Tuning an antibody against a viral zinc ribbon protein

A lone tyrosine sits near the end of this target, the only aromatic residue in a tail crowded with charges. Ahead of it lies a helix rich in lysine and glutamate, and the start of the chain supplies short stretches of strand. The protein is the regulatory protein FmdB zinc ribbon domain-containing protein from a viral metagenome, and the binder is an antibody Fv. Every effect reported here rests on how a prediction model rates the interface, so structures and outcomes alike are computed, not measured.

The target sequence: MANYIYECPVCNNLIMLAIDSESCPFQRSLVGQCDKCNNKVEILEDSYKEWLKEKEKEVKQDYPEGDE

The starting design: VH: EVQLVESGGGLVQPGGSLRLSCAASGYTFTNSYMHWVRQAPGKGLEWVGMIDPSDGKTRFNPNFKDRFTISADTSKNTAYLQMNSLRAEDTAVYYCATTSEGLREIAYWGQGTLVTVSS VL: DIQMTQSPSSLSASVGDRVTITCKSSQSVFESELGVNDLAWYQQKPGKAPKLLIYWADFLESGVPSRFSGSGSGTDFTLTISSLQPEDFATYYCQQYLSLPLTFGQGTKVEIK

Folding the sequences together gives this model.
């Protein structure tokens, strides 16, 4: 079940990764395949966390304004 | 590294006021939200509110009905929780807590300061 | 407001047991901008502040033992301890951070025999 957004390193297509069930519990990987160029993608979970943190900063996410 | 130290807790009578402080170090104070979270004895965690120290904007849990205010002094890397019109049900350990820079998940907590509201 | 409901309220287990705690949110905590669920798990030992274990529903915080794992999406989430250790007796809380007010589950107390 793929539920982690990523960008294909070959063609930049948005793709979905899943945790590799066969990876070591201490160094988990996310795996997937680009449905545009068929490139197989594997990234260590720690590297994905850093990529996602950088994406969060780019999106500039904030809480919607409220009357609190 | 990241350290948050609450102070200012103590015994106060109903209707009284108390100001809590949260001294922060080990990160850029203005780059992370500061939250206040409380825990009544034997109970769960309740979010009180937050401040963005970069612009002073605050947000509150509506359950506190403007009795509490949050402020920050960026020259001292310190956030404050001003509590007014205190009630017995406000008795709790009060924590300050912050996020990693640019993120929303709370990752760092102080050790808490106890506020007891009793006659 | 998004309400968080944990189950069970408490449990007792032996060292080495697999422990599972569930958390349900009254609304989805999925954020479409990043494709993640804004759901955290905290461990709190008596007299101590909470400690972040898991964020984005299934990512371990740095320094957290790999016996802890999170799963789920949308409204249904699970914290699993694959082999319970003596130091794992604590109360565990789920917490959503998709929207304000931030809300926590009521907690699950894990006791070790």
């Amino acid at each position: 079940m793929a539920n982690y957004i990523y960008e294909c390193p070959v063609c930049n297509n948005l793709i979905m990764l899943a945790i590799d069930s066969e990876s070591c519990p201490f160094q988990r990987s996310l795996v997937g395949q680009c449905d545009k160029c068929n490139n197989k993608v594997e990234i260590l979970e720690d590297s994905y966390k850093e990529w996602l943190k950088e994406k969060e900063k780019e999106v500039k996410q904030d809480y919607p304004e409220g009357d609190e | 590294e990241v350290q948050l130290v609450e102070s200012g807790g103590g015994l106060v009578q109903p209707g009284g006021s108390l100001r809590l402080s949260c001294a922060a170090s080990g990160y850029t104070f203005t780059n992370s939200y500061m939250h206040w979270v409380r825990q009544a004895p034997g109970k769960g965690l309740e979010w009180v509110g937050m401040i963005d120290p970069s612009d002073g904007k605050t947000r509150f849990n509506p359950n506190f009905k403007d009795r509490f205010t949050i402020s920050a002094d960026t020259s001292k890397n310190t956030a404050y929780l001003q509590m007014n019109s205190l009630r017995a049900e406000d008795t709790a350990v009060y924590y300050c807590a912050t996020t990693s820079e640019g993120l929303r998940e709370i990752a760092y907590w102080g050790q808490g300061t106890l506020v007891t509201v009793s006659s | 407001d998004i309400q968080m409901t944990q189950s069970p309220s408490s449990l007792s287990a032996s060292v080495g047991d697999r422990v599972t705690i569930t958390c349900k949110s009254s609304q989805s905590v999925f954020e479409s901008e990043l494709g993640v669920n804004d759901l955290a798990w905290y461990q709190q030992k008596p007299g101590k502040a909470p400690k972040l274990l898991i964020y984005w529903a299934d990512f371990l915080e740095s320094g957290v033992p790999s016996r802890f794992s999170g799963s789920g999406s949308g409204t249904d989430f699970t914290l699993t301890i694959s082999s319970l250790q003596p130091e794992d007796f604590a109360t565990y809380y789920c917490q959503q951070y998709l929207s304000l007010p931030l809300t926590f589950g009521q907690g699950t107390k894990v006791e070790i025999k």

Numbering runs sequentially along each chain, without an antibody numbering scheme. Binder residues are labelled VH or VL, and unlabelled residues belong to the target. Each trial modifies the best design so far and is compared with it.

The first trial is VH R59L + VL L34K + VL V36T. The model cannot place the starting design reliably, so the old residues have no dependable contacts. Predicted affinity is lower, and the changes are dropped. The variant's position is also uncertain, leaving no structural explanation.

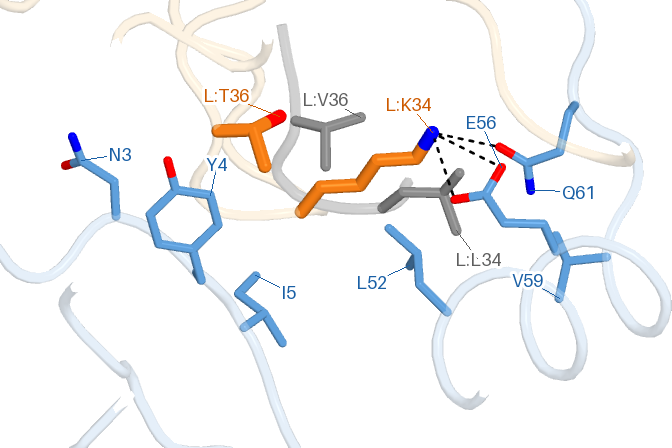
VL L34K and VL V36T near target L52, E56 and V59, with old side chains in gray, new ones in orange and target residues in blue. Each close-up shows one of several predicted models, with close polar atoms joined by dashes; some don't hold up in repeat predictions, and the text doesn't count them.

VL S99T adds a methyl group to a CDR-L3 serine with no established partner. Predicted affinity is about the same. The threonine just grazes the tail tyrosine, Y63, apparently too lightly to matter, and is not kept.

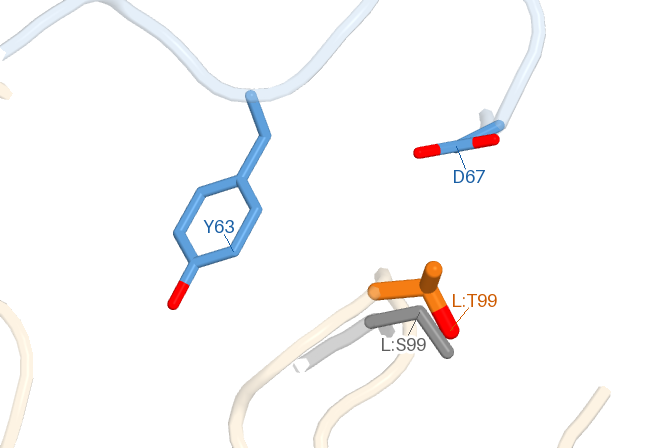
VL S99T with target Y63 and D67.

Next door, VL L98Y replaces a leucine whose contacts are likewise unknown. This leaves predicted affinity essentially unchanged. The new ring makes only glancing contact with Y63, and the starting design stays.

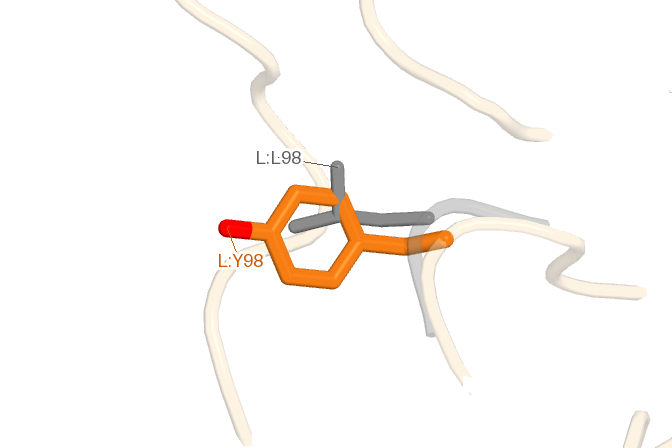
VL L98Y, with no target residue close enough to be drawn.

VL L34F puts an aromatic ring in CDR-L1, in place of another leucine that cannot be positioned against the target. Predicted affinity holds about level. The complex remains too uncertain to interpret, and the change is set aside.

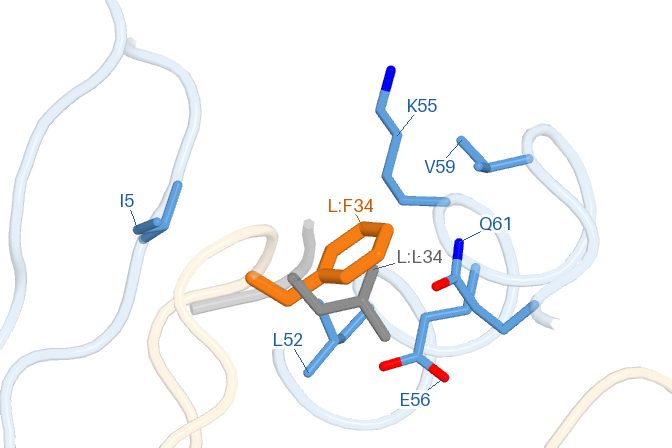
VL L34F with target L52, K55, E56 and V59.

VL E31R reverses a charge in CDR-L1, where the glutamate has no reliable contact. Predicted affinity is higher, making this the best design so far. The arginine forms a salt bridge with E56 on the target's helix. Offering that acid an opposite charge, instead of a like one, probably helps the antibody settle into place.

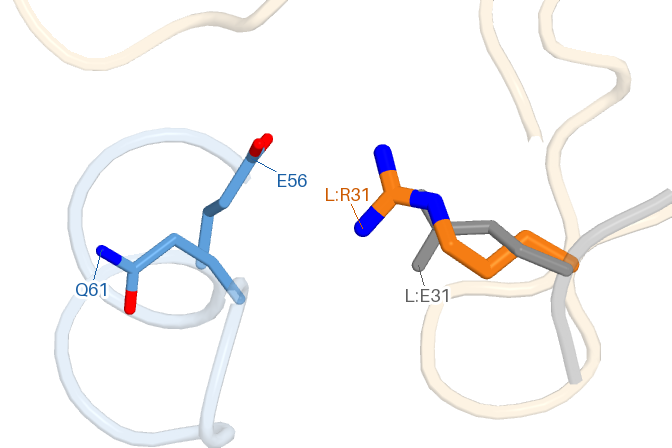
VL E31R with target E56 and Q61.

Then comes VH Y33H + VL V36K + VL Y97E. Beforehand, VH Y33 brushes Q61 and Y63, VL V36 brushes L52, and the backbone of VL Y97 hydrogen-bonds to Y63. With these changes predicted affinity is lower, and none is retained. The model loses its confidence in the placement. New charges beside hydrophobic target residues could be responsible, but the individual effects cannot be separated.

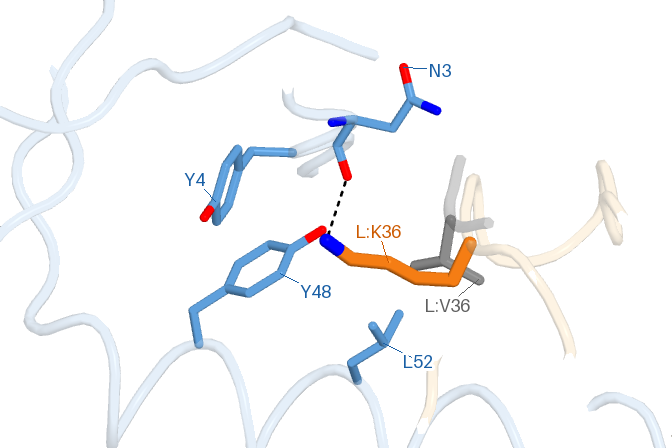
VL V36K with target N3, Y4, Y48 and L52.

In VH L103Y + VL V36A, the CDR-H3 leucine being replaced rests against K53, and the valine lightly touches L52. The result is lower predicted affinity, so both are discarded. The tyrosine spreads across K53, E56 and K57, the alanine still grazes L52, and VL W56 gains contact with E56. These contacts do not explain the decline, a reminder that touching more of the target need not help.

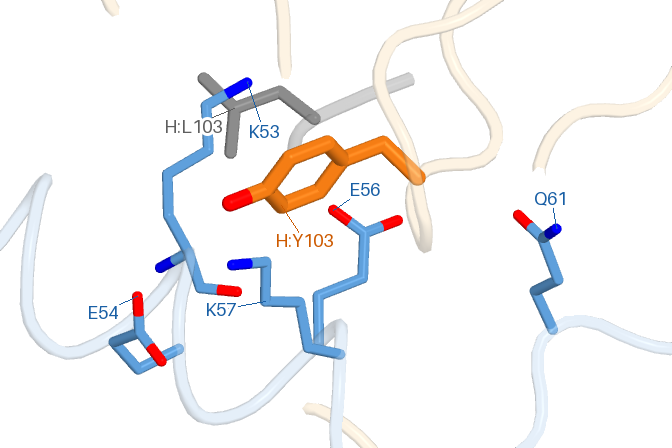
VH L103Y with target K53, E56 and K57.

VL L34R + VL G35K brings positive charge to neighbouring CDR-L1 positions. The leucine lies against L52, K55 and E56, while the glycine only skims N3 and I5. Predicted affinity comes out lower, and the pair is dropped. The arginine makes a salt bridge with E56 but gives up the leucine's packing, and the lysine leans on I5. Elsewhere, VH Y33 engages Q61 and VH D52 pairs with K60. Plausibly these gains do not repay the cost of putting charges on a partly hydrophobic surface.

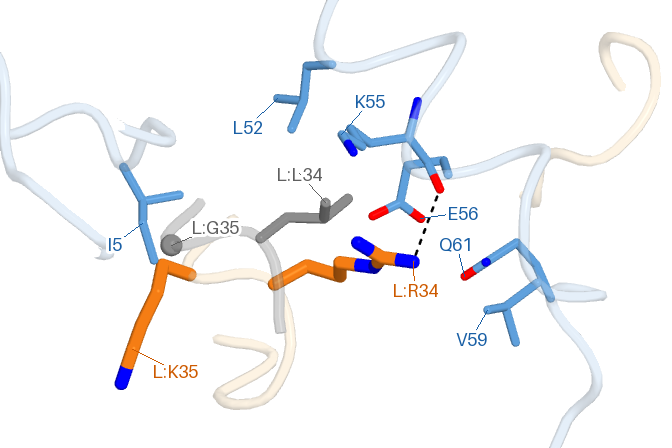
VL L34R and VL G35K with target I5, L52, K55 and E56.

VL G35F + VL L102F replaces that same glycine, along with a CDR-L3 leucine at the fringe of Y63. Predicted affinity is far higher, and this becomes the best design so far. VL F35 covers N3, I5 and M16 on the target's strands, while VL F102 sits against Y63. VH R104 leaves Y63 and lies along E56, VH Y33 meets Q61, and VL L34 reaches V59. Each new ring seems to turn a marginal touch into real packing, though neither can be credited alone.

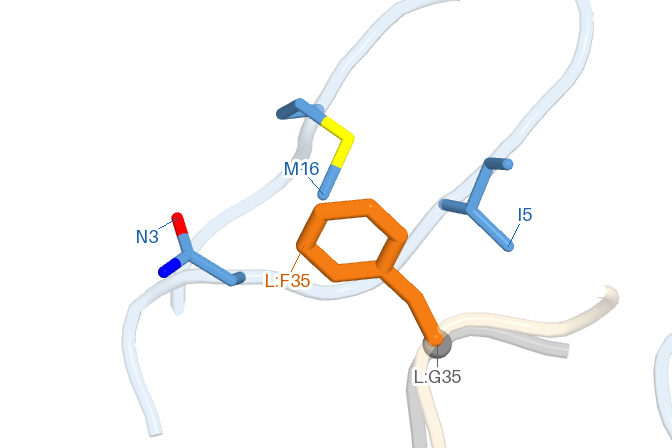
VL G35F with target N3, I5 and M16.

VH L103P + VH R104S alters CDR-H3, where the leucine contacts K53 and E56, and the arginine lies against E56 and Q61 and forms a salt bridge with E56. Predicted affinity is lower, so the old residues stay. The proline keeps only K53, and the serine hydrogen-bonds to E56. VL W56 also loses E56, and VH K57 loses a salt bridge with E65. A short, neutral side chain is probably a poor substitute for the arginine, although proline may disturb the loop too.

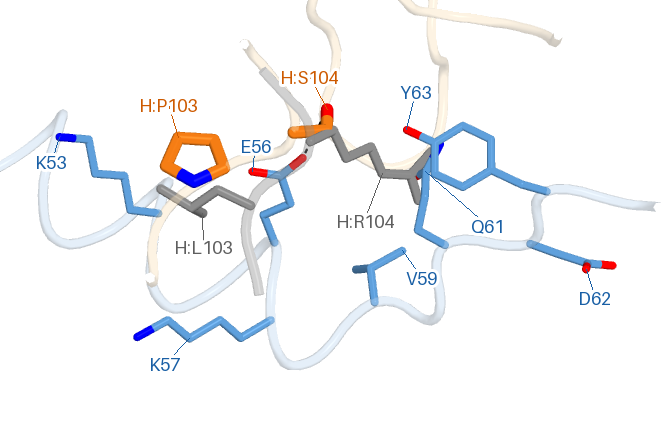
VH R104S and VH L103P with target K53, E56 and Q61.

VH M50F + VH R104Y exchanges the same arginine and a CDR-H2 methionine that rests on Y63. Again predicted affinity is lower, and neither change goes forward. Both rings contact Y63, the salt bridge from VH position 104 to E56 disappears, and VH L103 shifts from K53 to K57. Both variants lacking this arginine fare worse, which suggests its charge matters, though each carries a second change.

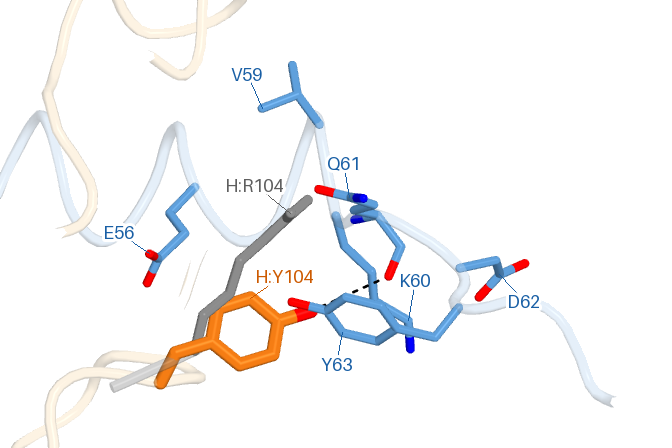
VH R104Y with target E56, Q61 and Y63.

VL D58G + VL F59G removes side chains from CDR-L2. The aspartate hydrogen-bonds to Y4, and the phenylalanine nestles against Y4, Y48 and K49. Predicted affinity is far lower, and the design is not kept. The glycines merely skim M1 and K49, and new polar contacts from VH to Q61 and D62 do not compensate. The likely cause is losing the hold on a patch where strand and helix meet, perhaps compounded by a floppier loop.

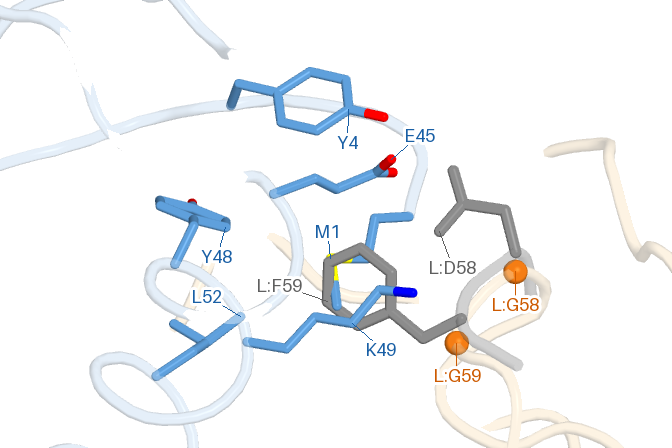
VL F59G and VL D58G with target Y4, Y48 and K49.

In VH Y33H + VL Y55F + VL L100P, the outgoing residues lie against Q61, K53 and Y63, respectively. Predicted affinity is higher, and all three changes enter the best design so far. The histidine adds a hydrogen bond to Q61, the phenylalanine in the VL framework touches K49 as well as K53, and the proline stays on Y63. VH R104 gains a hydrogen bond to the K60 backbone, while VL F35 loses N3. Better polar pairing and a stiffer CDR-L3 may contribute. VH Y33H also appeared in an earlier, losing combination, so its own effect is unresolved.

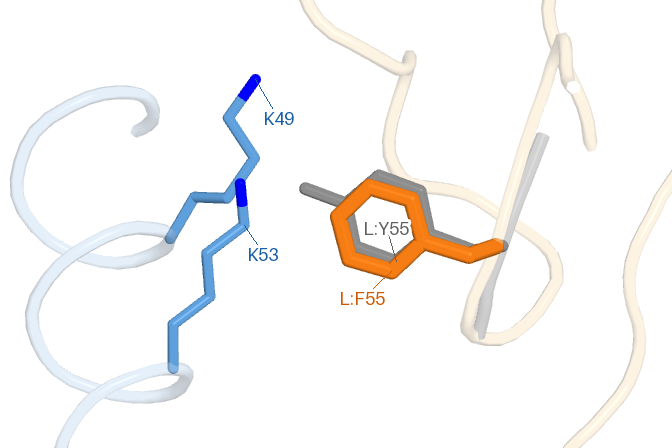
VL Y55F with target K49 and K53.

VL F59I swaps the ring that contacts Y4, Y48 and K49 for a branched aliphatic side chain. This gives lower predicted affinity, and the phenylalanine stays. Isoleucine reaches only K49. VL D58 also loses its hydrogen bond to Y4, VL F55 loses K49, and VL F35 loses M16. Hydrophobicity alone appears insufficient here, since the ring's reach seems to support its neighbours as well.

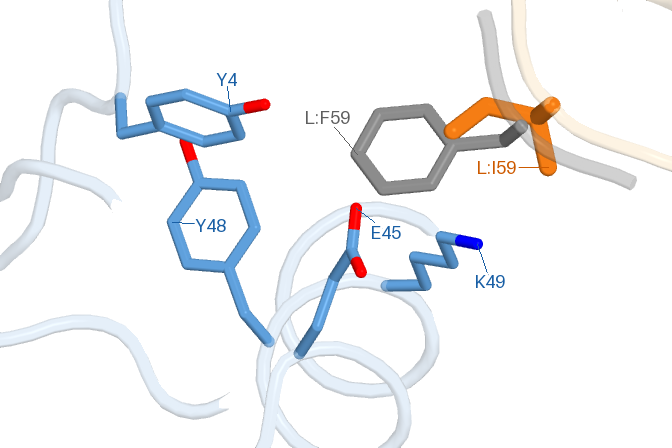
VL F59I with target Y4, Y48 and K49.

VL F35Y adds a hydroxyl to the ring lying on I5 and M16. Predicted affinity is about the same, and the change is not adopted. Tyrosine keeps both contacts, suggesting that the ring does the work and the hydroxyl is simply tolerated.

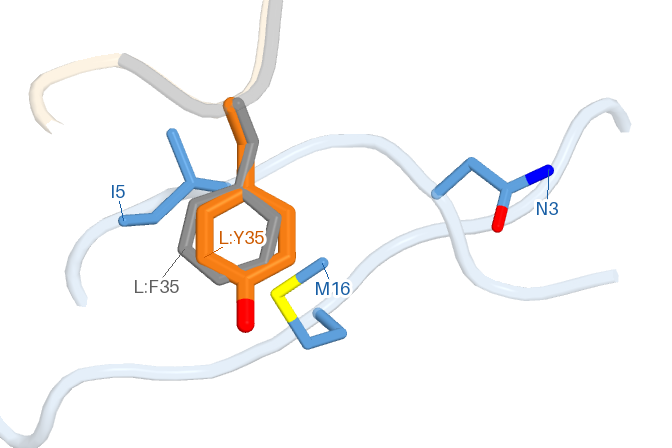
VL F35Y with target N3, I5 and M16.

The best design overall carries VH Y33H + VL E31R + VL G35F + VL Y55F + VL L100P + VL L102F. Its predicted affinity is far higher than the starting design's, and the modelled interface is moderately confident.

The final design: VH: EVQLVESGGGLVQPGGSLRLSCAASGYTFTNSHMHWVRQAPGKGLEWVGMIDPSDGKTRFNPNFKDRFTISADTSKNTAYLQMNSLRAEDTAVYYCATTSEGLREIAYWGQGTLVTVSS VL: DIQMTQSPSSLSASVGDRVTITCKSSQSVFRSELFVNDLAWYQQKPGKAPKLLIFWADFLESGVPSRFSGSGSGTDFTLTISSLQPEDFATYYCQQYLSPPFTFGQGTKVEIK

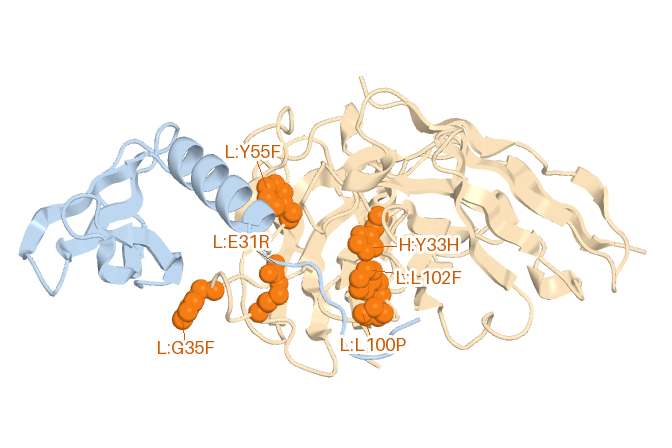
The whole final complex, with the target in pale blue, the binder in pale orange and side chains that differ from the start as orange spheres.

The predictions favor a binder that holds this target's strands, helix and tail together. On the strands, I5 and M16 suit an aromatic ring at VL position 35, either phenylalanine or tyrosine. The patch formed by Y4, Y48 and K49 suits the ring of VL F59, with VL D58 hydrogen-bonding to Y4. Along the helix, E56 favors the positive charges of VL R31 and VH R104, while VL L34, VL F55, VL W56 and VH L103 cover L52 and the long side chains around it. In the tail, Q61 takes hydrogen bonds from VH H33 and the CDR-H3 backbone, and Y63 takes nonpolar packing from VH M50, VL P100 and VL F102.

The predictions argue against an acid at VL position 31 and against shrinking VL F59. Less firmly, because those changes came in combinations, they also disfavor replacing VH R104 or VH L103 and putting positive charges at VL positions 34 to 36, where the target offers hydrophobic surface.